Interface edits in a nanobody against an Acidimicrobiia Hsp20 family protein

The starting design was a 117-residue nanobody (VHH) directed at an Hsp20/alpha crystallin family protein from Acidimicrobiia. All complexes were computer models, and all binding outcomes were predictions drawn from them rather than measurements. Residues are numbered sequentially along each chain, not by an antibody scheme.

Target sequence: MSTSNEDVTRATAATEAEMAPQPVPINVYEASEALVVVAPLPAVTAADVQVEVHAGPPATLRFWAHVRSSGNRQYLVHEWEYGGYERQFELPDGFGGAVEATLNNGQLVVRVLRGEPVDATVTPS

Starting design: QVQLVESGGGLVQAGDSLRLSCAASGRTFSPYALGWFRQAPGKERERVASIFTITGDTDYADSVKGRFTISRDNAKRTLYLQMNTLKPEDTAVYYCAAVISRYLTYWGQGTQVTVSS

Backbone model:
């Protein structure tokens, strides 16, 4: 009895996916004193979110969130998961000196200030 | 890079308890989740227990609920698995894992647990 490499690979990936967060889309633009990153984070509160700057190199912004998904639903349409959200973004040169974040109405806004990158972790206000 | 090293495995009798440890060293982003997986010979690796680092929420495979407890000590950068009421079907190599993102997971090398009847 043999298991094909495709079957084993697929099963392993499914097992790891049980713990993995989903990536979220972002919009990024430069303001005068900050790089601004905007992301949708539905169904979370500020306490559910972490925002991290890793000085690098390369300097990187990361945010992630977790909430426990609700019960046992059988979806008729299932296009996204509750539970885990995550995104990373490599910072352009000149940004990373400080980080601020707010979460309002399911929208995370991160402001990454100019300066030498430093390691930092914040929770949105 | 981060390194994960499991310890605490061994040969035990059915009904015994055992505690696994997983020590982390090196630098990486804070993990989204930490977990224990196991793989018996000829079988797929399966998730045993996980903990989500922001909320502290835990999740367990049905086969170990009520018997196994995952915990962490952030000061020591160590993840634990307390395994009580061990059964022969718990025999496997146990791995710890640190999930950073969808595309980045760090794995330990594994520790053998053998439960004789």
């Amino acid at each position: 009895m043999s298991t094909s490499n495709e079957d084993v690979t697929r099963a392993t990936a499914a097992t790891e996916a049980e713990m993995a967060p989903q990536p979220v889309p972002i919009n990024v633009y430069e303001a005068s004193e900050a790089l601004v990153v905007v992301a949708p984070l539905p169904a979370v509160t500020a306490a559910d979110v972490q925002v991290e700057v890793h000085a690098g190199p390369p300097a990187t912004l990361r945010f992630w969130a977790h909430v426990r998904s609700s019960g046992n639903r059988q979806y008729l349409v299932h296009e996204w998961e509750y539970g885990g959200y995550e995104r990373q973004f490599e910072l352009p040169d000149g940004f990373g000196g400080a980080v601020e974040a707010t979460l309002n109405n399911g929208q995370l806004v991160v402001r990454v200030l100019r300066g030498e990158p430093v390691d930092a972790t914040v929770t949105p206000s | 890079q981060v390194q994960l090293v499991e310890s605490g495995g061994g040969l035990v009798q059915a009904g015994d308890s055992l505690r696994l440890s997983c020590a982390a060293s090196g630098r990486t982003f804070s993990p989204y989740a930490l977990g224990w997986f196991r793989q018996a010979p000829g079988k797929e690796r399966e998730r045993v227990a996980s903990i989500f680092t922001i909320t502290g929420d835990t999740d367990y495979a049905d086969s170990v609920k009520g018997r196994f407890t995952i915990s962490r000590d952030n000061a020591k950068r160590t993840l634990y698995l307390q395994m009580n009421t061990l059964k022969p079907e718990d025999t496997a190599v146990y791995y710890c894992a640190a999930v950073i993102s969808r595309y980045l997971t760090y794995w330990g090398q594994g520790t053998q647990v053998t439960v004789s009847s």

The binder's CDR1 lay across the target's strands, with Phe29 against target Glu52, His54, Thr60, Arg62 and Gln88, and Tyr32 against target Pro21, Trp64, His66 and Gly84. Binder Arg27 formed a salt bridge with target Asp119. CDR2 covered target residues 48–50 and 64–68, while CDR3 reached target Met19, Pro21 and Arg62. Framework residues met the target's N-terminal helix, where binder Arg47 paired with target Glu18. This design was the first to serve as the current lead.

1. The design with Phe52Leu, Thr58Gly and Arg102Glu was classified by prediction as strongly affinity-reducing. In the current lead, binder Phe52 rested on target His66, the Thr58 backbone hydrogen-bonded to target Arg68, and Arg102 bonded to the backbone of target Pro21. The edited binder could not be placed reliably. Losing an aromatic ring, loosening the backbone or reversing a charge could each have contributed, and none of the edits was kept.

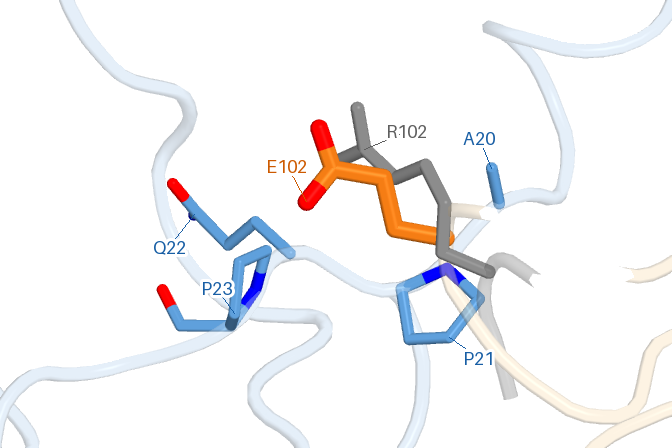
Arg102Glu near target Ala20, Pro21, Gln22 and Pro23, with the old side chain in gray, the new one in orange and target residues in blue. Throughout, dashed lines are the polar contacts of just the one model drawn; some don't hold up in repeat predictions, and the text doesn't count them.

2. Applied together, Phe52Tyr and Ile54Met were predicted to benefit binding. Binder Tyr52 preserved the ring contact with target His66. The longer, more flexible Met54 kept Ile54's contacts with target Asp48, Val49 and Trp64, and exchanged Gln50 and Ala65 for His66. CDR3 gained packing on target Ala20 and Pro23, although binder Ser30 and Thr58 each lost a backbone hydrogen bond. A closer fit around target His66 was a plausible cause, but neither edit was tested alone. This design became the current lead.

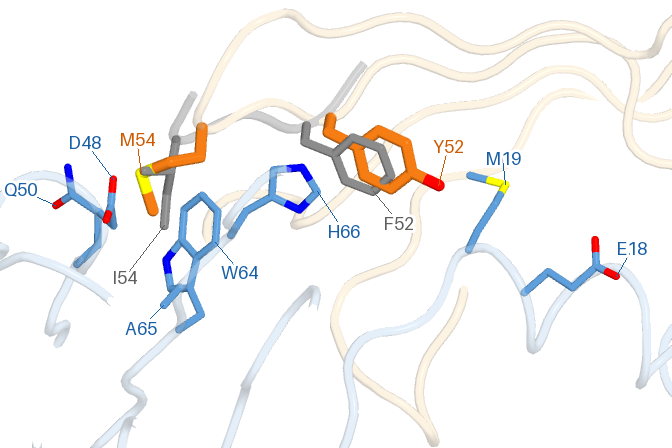
Ile54Met and Phe52Tyr with target Met19, Asp48, Gln50, Trp64, Ala65 and His66.

3. Swapped into the current lead, Phe29Tyr and Tyr32Trp severely impaired predicted binding. Binder Phe29 had covered the strand surface around target His54 and Arg62. Tyr32 had sat among target Ala20, Pro21, Trp64, His66 and Gly84, hydrogen-bonding to His66. No dependable complex emerged with the larger rings. Tryptophan may have been too bulky for the enclosed site, and it lacks tyrosine's hydroxyl, but the two edits were not separated. Both were dropped.

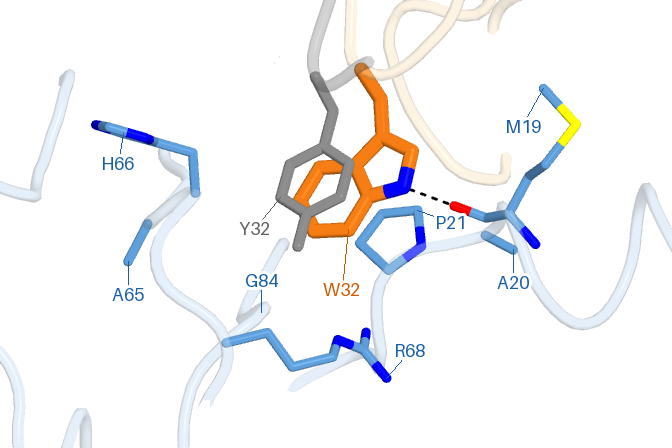
Tyr32Trp with target Met19, Ala20, Pro21, His66 and Gly84.

4. With Phe29Gly, Ser101Thr and Tyr103Asp, predicted binding deteriorated sharply against the current lead. The original binder residues had contacted the target's strand surface (Phe29), Glu86 (Ser101) and Pro23 (Tyr103). The new design's position on the target was uncertain. Removing two aromatic side chains and introducing a flexible glycine into CDR1 may have cost both packing and loop shape. The design was set aside.

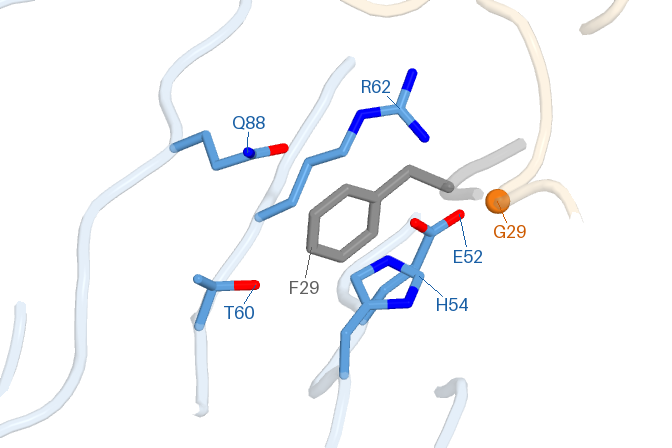
Phe29Gly with target Glu52, His54, Thr60, Arg62 and Gln88.

5. Tyr32Gly alone was classified as strongly affinity-reducing in the model. Glycine removed the ring that had bridged the target's Ala20–Pro21 loop and its Trp64–His66 strand, along with the hydroxyl available to bond with His66. No trustworthy binding arrangement remained. As a single edit, this implicated binder Tyr32 directly as a likely anchor, and the tyrosine was retained.

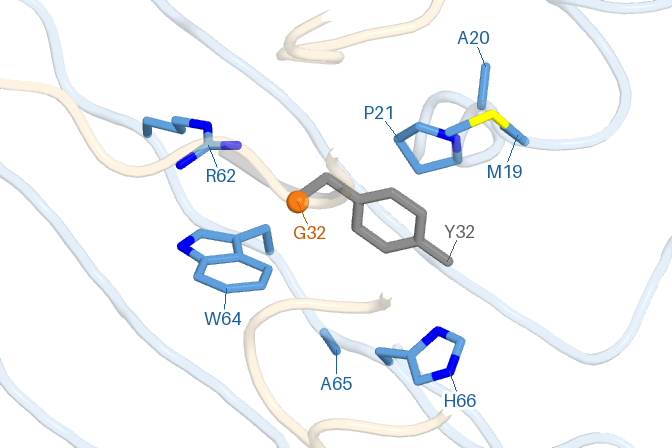
Tyr32Gly, laid onto the earlier design's pose, with target Ala20, Pro21, Trp64 and His66.

6. Applied to this binder, Thr55Leu was predicted to be roughly neutral for binding. Thr55 in CDR2 had packed against target His66, whereas leucine only grazed target Asp48, His66 and Val67. Binder Asp57 gained a hydrogen bond to His66, and Thr105 lost contact with target Glu16. Extra hydrocarbon apparently offered little at this partly polar site, and the current lead stood.

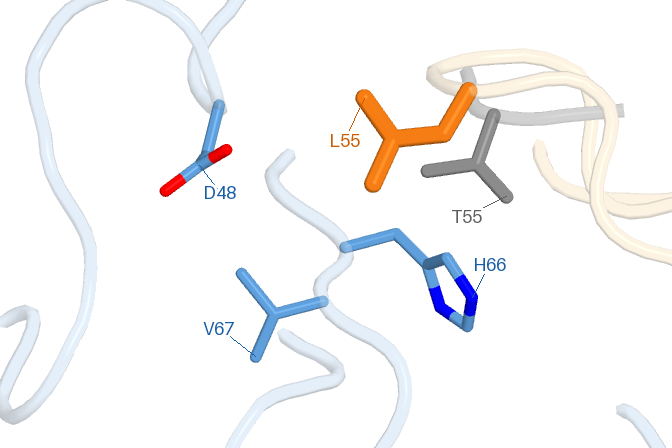
Thr55Leu with target Asp48, His66 and Val67.

7. Introduced into the current lead, Leu34Ile, Arg102Leu and Tyr103Arg did not appreciably alter predicted binding. Binder residue 34 remained at the fringe of target Met19. Leu102 packed on target Pro23 as arginine had, while Arg103 gave up tyrosine's contact with that proline and found no lasting partner. This suggested that a nonpolar contact sufficed at position 102 and that the ring at 103 was dispensable in this combination. The edits were not carried forward.

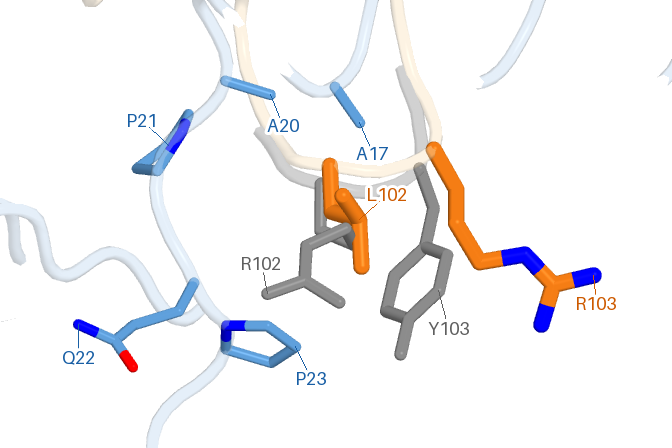
Arg102Leu and Tyr103Arg with target Ala20, Pro21, Gln22 and Pro23.

8. With Pro31Leu and Tyr103Ser, computed binding fell far below that of the current lead. Binder Pro31 had only brushed target Arg62 and Trp64, and Tyr103 had lain against target Pro23. The model could not settle on a convincing complex. Since design 7 had tolerated losing Tyr103, suspicion fell on the proline, whose ring restrains the backbone, although serine at 103 could also have mattered. Neither edit was kept.

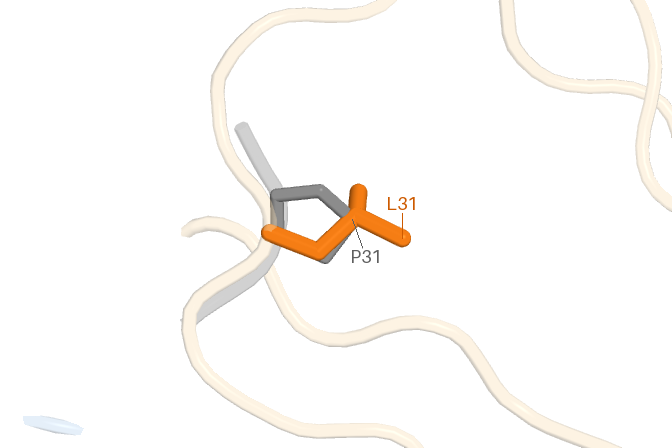
Pro31Leu, with no target residue close enough to be drawn.

9. The pair Tyr32Ser and Ile100Lys was classified as strongly affinity-reducing by prediction. No reliable placement was obtained. Serine kept a hydroxyl but was presumably too short to fill binder Tyr32's site between target Pro21 and His66. Ile100 had hydrogen-bonded through its backbone to target Arg62, so lysine may also have brought like charges together. The result was consistent with design 5, and both edits were discarded.

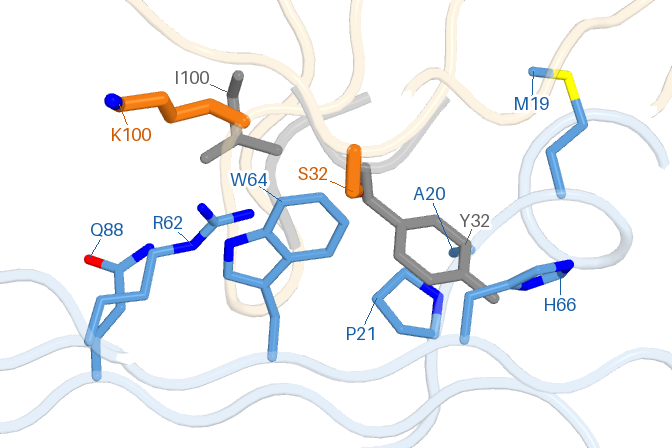
Tyr32Ser and Ile100Lys, laid onto the earlier design's pose, with target Pro21, Arg62, Trp64, His66 and Gln88.

10. Applied together, Pro31Phe, Leu34Phe and Ile100Gln were predicted to be highly detrimental to binding. Binder Pro31 and Leu34 had made only marginal target contacts, and Ile100 had bonded to target Arg62 through its backbone. The design yielded no credible complex. Residue 34 usually points into a nanobody's core, so the two new rings may have disturbed CDR1 and its support, though no single cause was isolated. The current lead was unchanged.

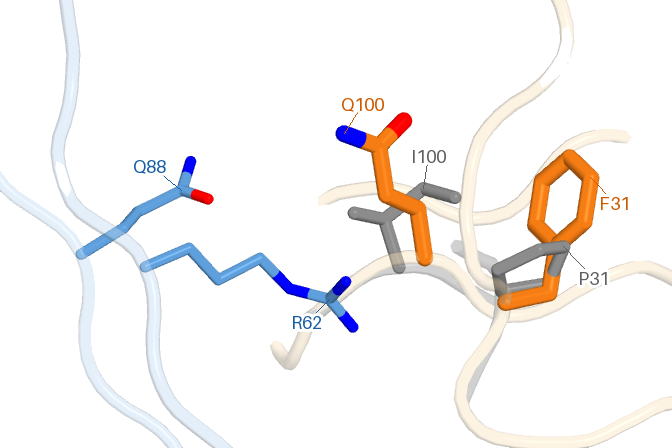
Ile100Gln and Pro31Phe with target Arg62 and Gln88.

11. Swapped into the current lead, Phe29His left predicted binding about the same. The smaller, more polar ring still packed on target His54 and Arg62 but no longer reached Glu52, Thr60 or Gln88. Binder Phe29's broad footprint therefore seemed to contribute less than its extent implied, perhaps because this surface is largely polar. The edit was not adopted.

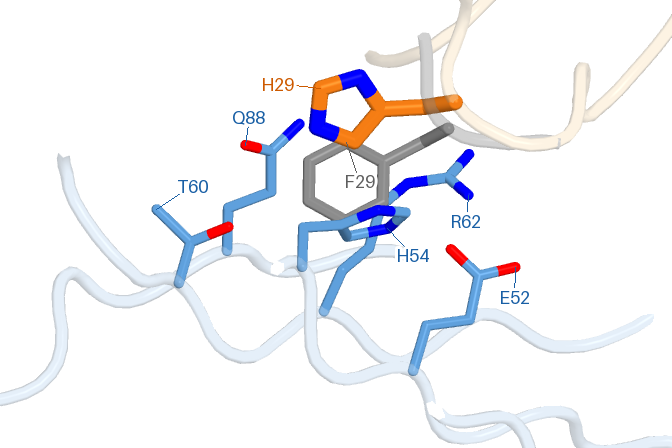
Phe29His with target Glu52, His54, Thr60, Arg62 and Gln88.

12. With Ser30Thr, predicted binding improved over the current lead. Binder Thr30 preserved serine's hydrogen bond to target Glu52, its backbone bond to Arg62 and its packing on Trp64, and added a backbone bond to Glu52. Binder Thr58 regained its backbone bond to target Arg68, while some contacts with target Thr15 and Glu16 were lost. Threonine keeps the hydroxyl and adds a methyl branch, which may have steadied CDR1 against the strands. This design became the current lead.

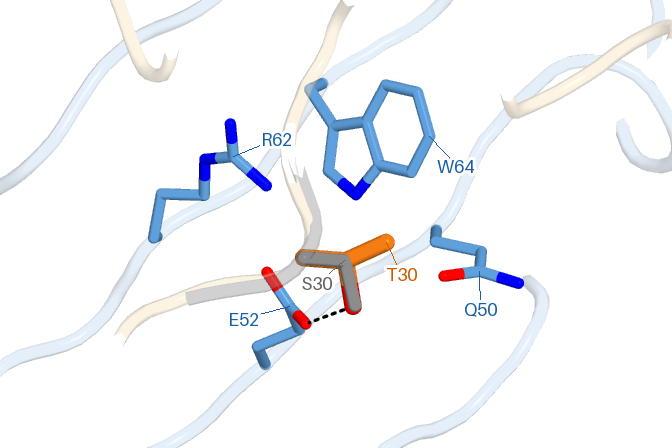
Ser30Thr with target Gln50, Glu52, Arg62 and Trp64.

13. The combination of Leu34Met and Ile100Tyr received a predicted classification of strongly affinity-reducing. Binder Met34, like leucine, scarcely reached target Met19. Tyr100 lacked isoleucine's backbone bond to target Arg62 and only skimmed Pro21, Arg62 and Glu86. Binder Phe37 regained target Thr15, but Arg27 lost target His54 and its salt bridge to Asp119, and Phe29 lost target Glu52. These losses suggested a shift in CDR1 without showing which edit was responsible. The design was not kept.

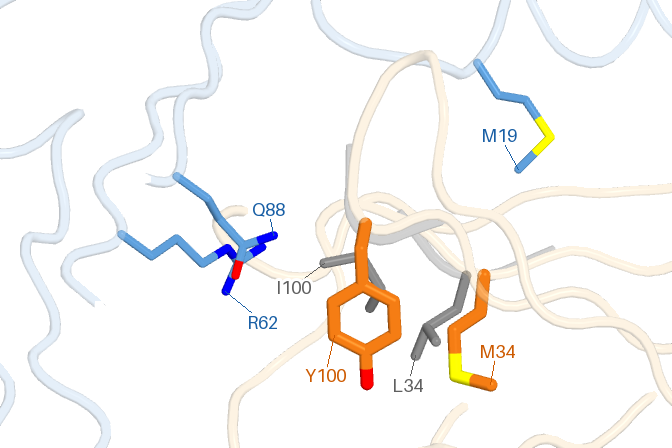
Ile100Tyr and Leu34Met with target Met19, Arg62 and Gln88.

14. Applied to the current lead, Phe29Glu, Thr55His and Ile100Tyr were predicted to be highly beneficial for binding. Binder His55 retained threonine's packing on target His66, added packing on Asp48, and hydrogen-bonded to both Asp48 and the His66 backbone. An imidazole can donate and accept hydrogen bonds, which the leucine of design 6 could not. Glu29 kept only target His54 of phenylalanine's partners, and Tyr100 again traded the backbone bond to Arg62 for glancing contacts. The framework gained packing on target Ala11, Thr15 and Glu18, while binder Arg27 lost target His54 and Asp119, and Thr30 lost its backbone bond to Glu52.

His55 offered the clearest chemical explanation, but the three edits shared the credit. Because Tyr100 and the Arg27 losses also appeared here, they seemed insufficient to explain design 13, leaving Met34 as a suspect. This design became the current lead.

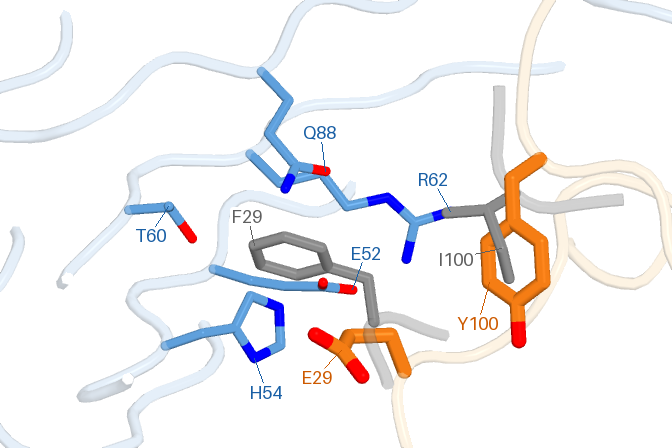
Phe29Glu and Ile100Tyr with target Glu52, His54, Thr60, Arg62 and Gln88.

15. Swapped into the current lead, Pro31Tyr greatly impaired predicted binding. Binder Tyr31, like proline, made only faint contact with target Arg62 and Trp64. Glu29 lost target His54 and Met54 lost target Gln50, but Tyr100 gained packing and a backbone bond at Arg62, so the contacts did not account for the size of the decline. Together with designs 8 and 10, this single edit suggested that proline maintained the shape of CDR1. Pro31 was retained.

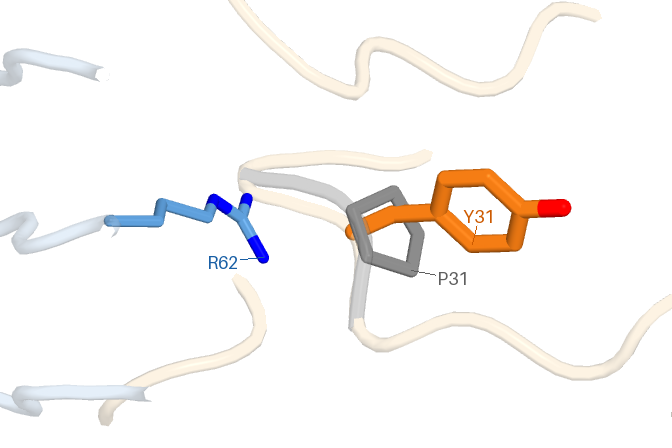
Pro31Tyr with target Arg62.

16. With Tyr52Glu, expected binding deteriorated steeply against the current lead. The binder's new glutamate still touched target His66, but binder Asp57 lost its hydrogen bond to that histidine, Thr58 lost its backbone bond to target Arg68, and Arg45 left target Ala11. A flexible carboxylate probably supported this part of CDR2 less well than a flat ring, and it also added negative charge near target Glu18. The edit was dropped.

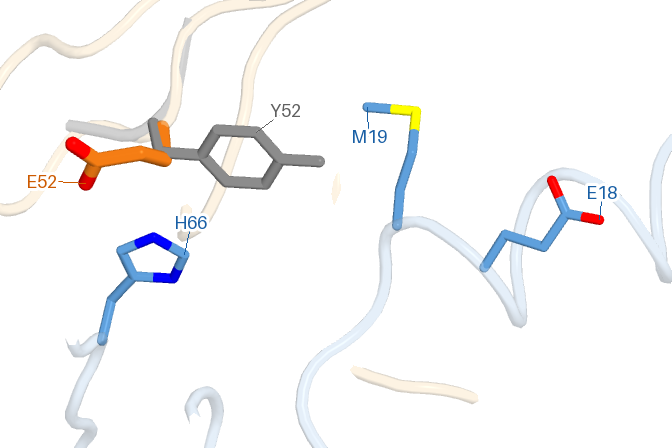
Tyr52Glu with target Glu18, Met19 and His66.

Design 14 was the best overall, carrying Phe29Glu, Ser30Thr, Phe52Tyr, Ile54Met, Thr55His and Ile100Tyr. Its interface was modelled with confidence, and its predicted binding was far better than that of the starting design.

Final design: QVQLVESGGGLVQAGDSLRLSCAASGRTETPYALGWFRQAPGKERERVASIYTMHGDTDYADSVKGRFTISRDNAKRTLYLQMNTLKPEDTAVYYCAAVYSRYLTYWGQGTQVTVSS

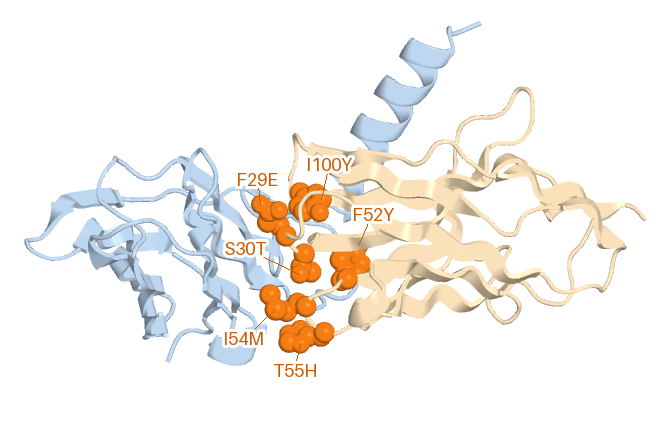
The whole final complex, with the target in pale blue, the binder in pale orange and the side chains that differ from the start as orange spheres.

The predictions favored a binder centered on target Trp64 and His66. In CDR1, they favored Tyr32 between target Pro21 and His66, proline at 31, and threonine at 30 beside target Arg62 and Trp64. In CDR2, they favored an aromatic ring at 52 against His66. The best design also had a flexible nonpolar methionine at 54 and a hydrogen-bonding histidine at 55, both near target Asp48, although neither was tested alone. Around this center, binder Arg47 and Asp57 formed salt bridges with target Glu18 and Arg68, and the framework and CDR3 lay along the target's N-terminal helix and the following loop.

Binder position 29 accepted polar residues, and 102 and 103 tolerated change in one combination. The predictions argued most directly against removing the Tyr32 ring, replacing Pro31 with a bulky residue, or putting an acid at position 52. Phenylalanine or methionine at position 34 also appeared unfavorable, though only in designs carrying other edits.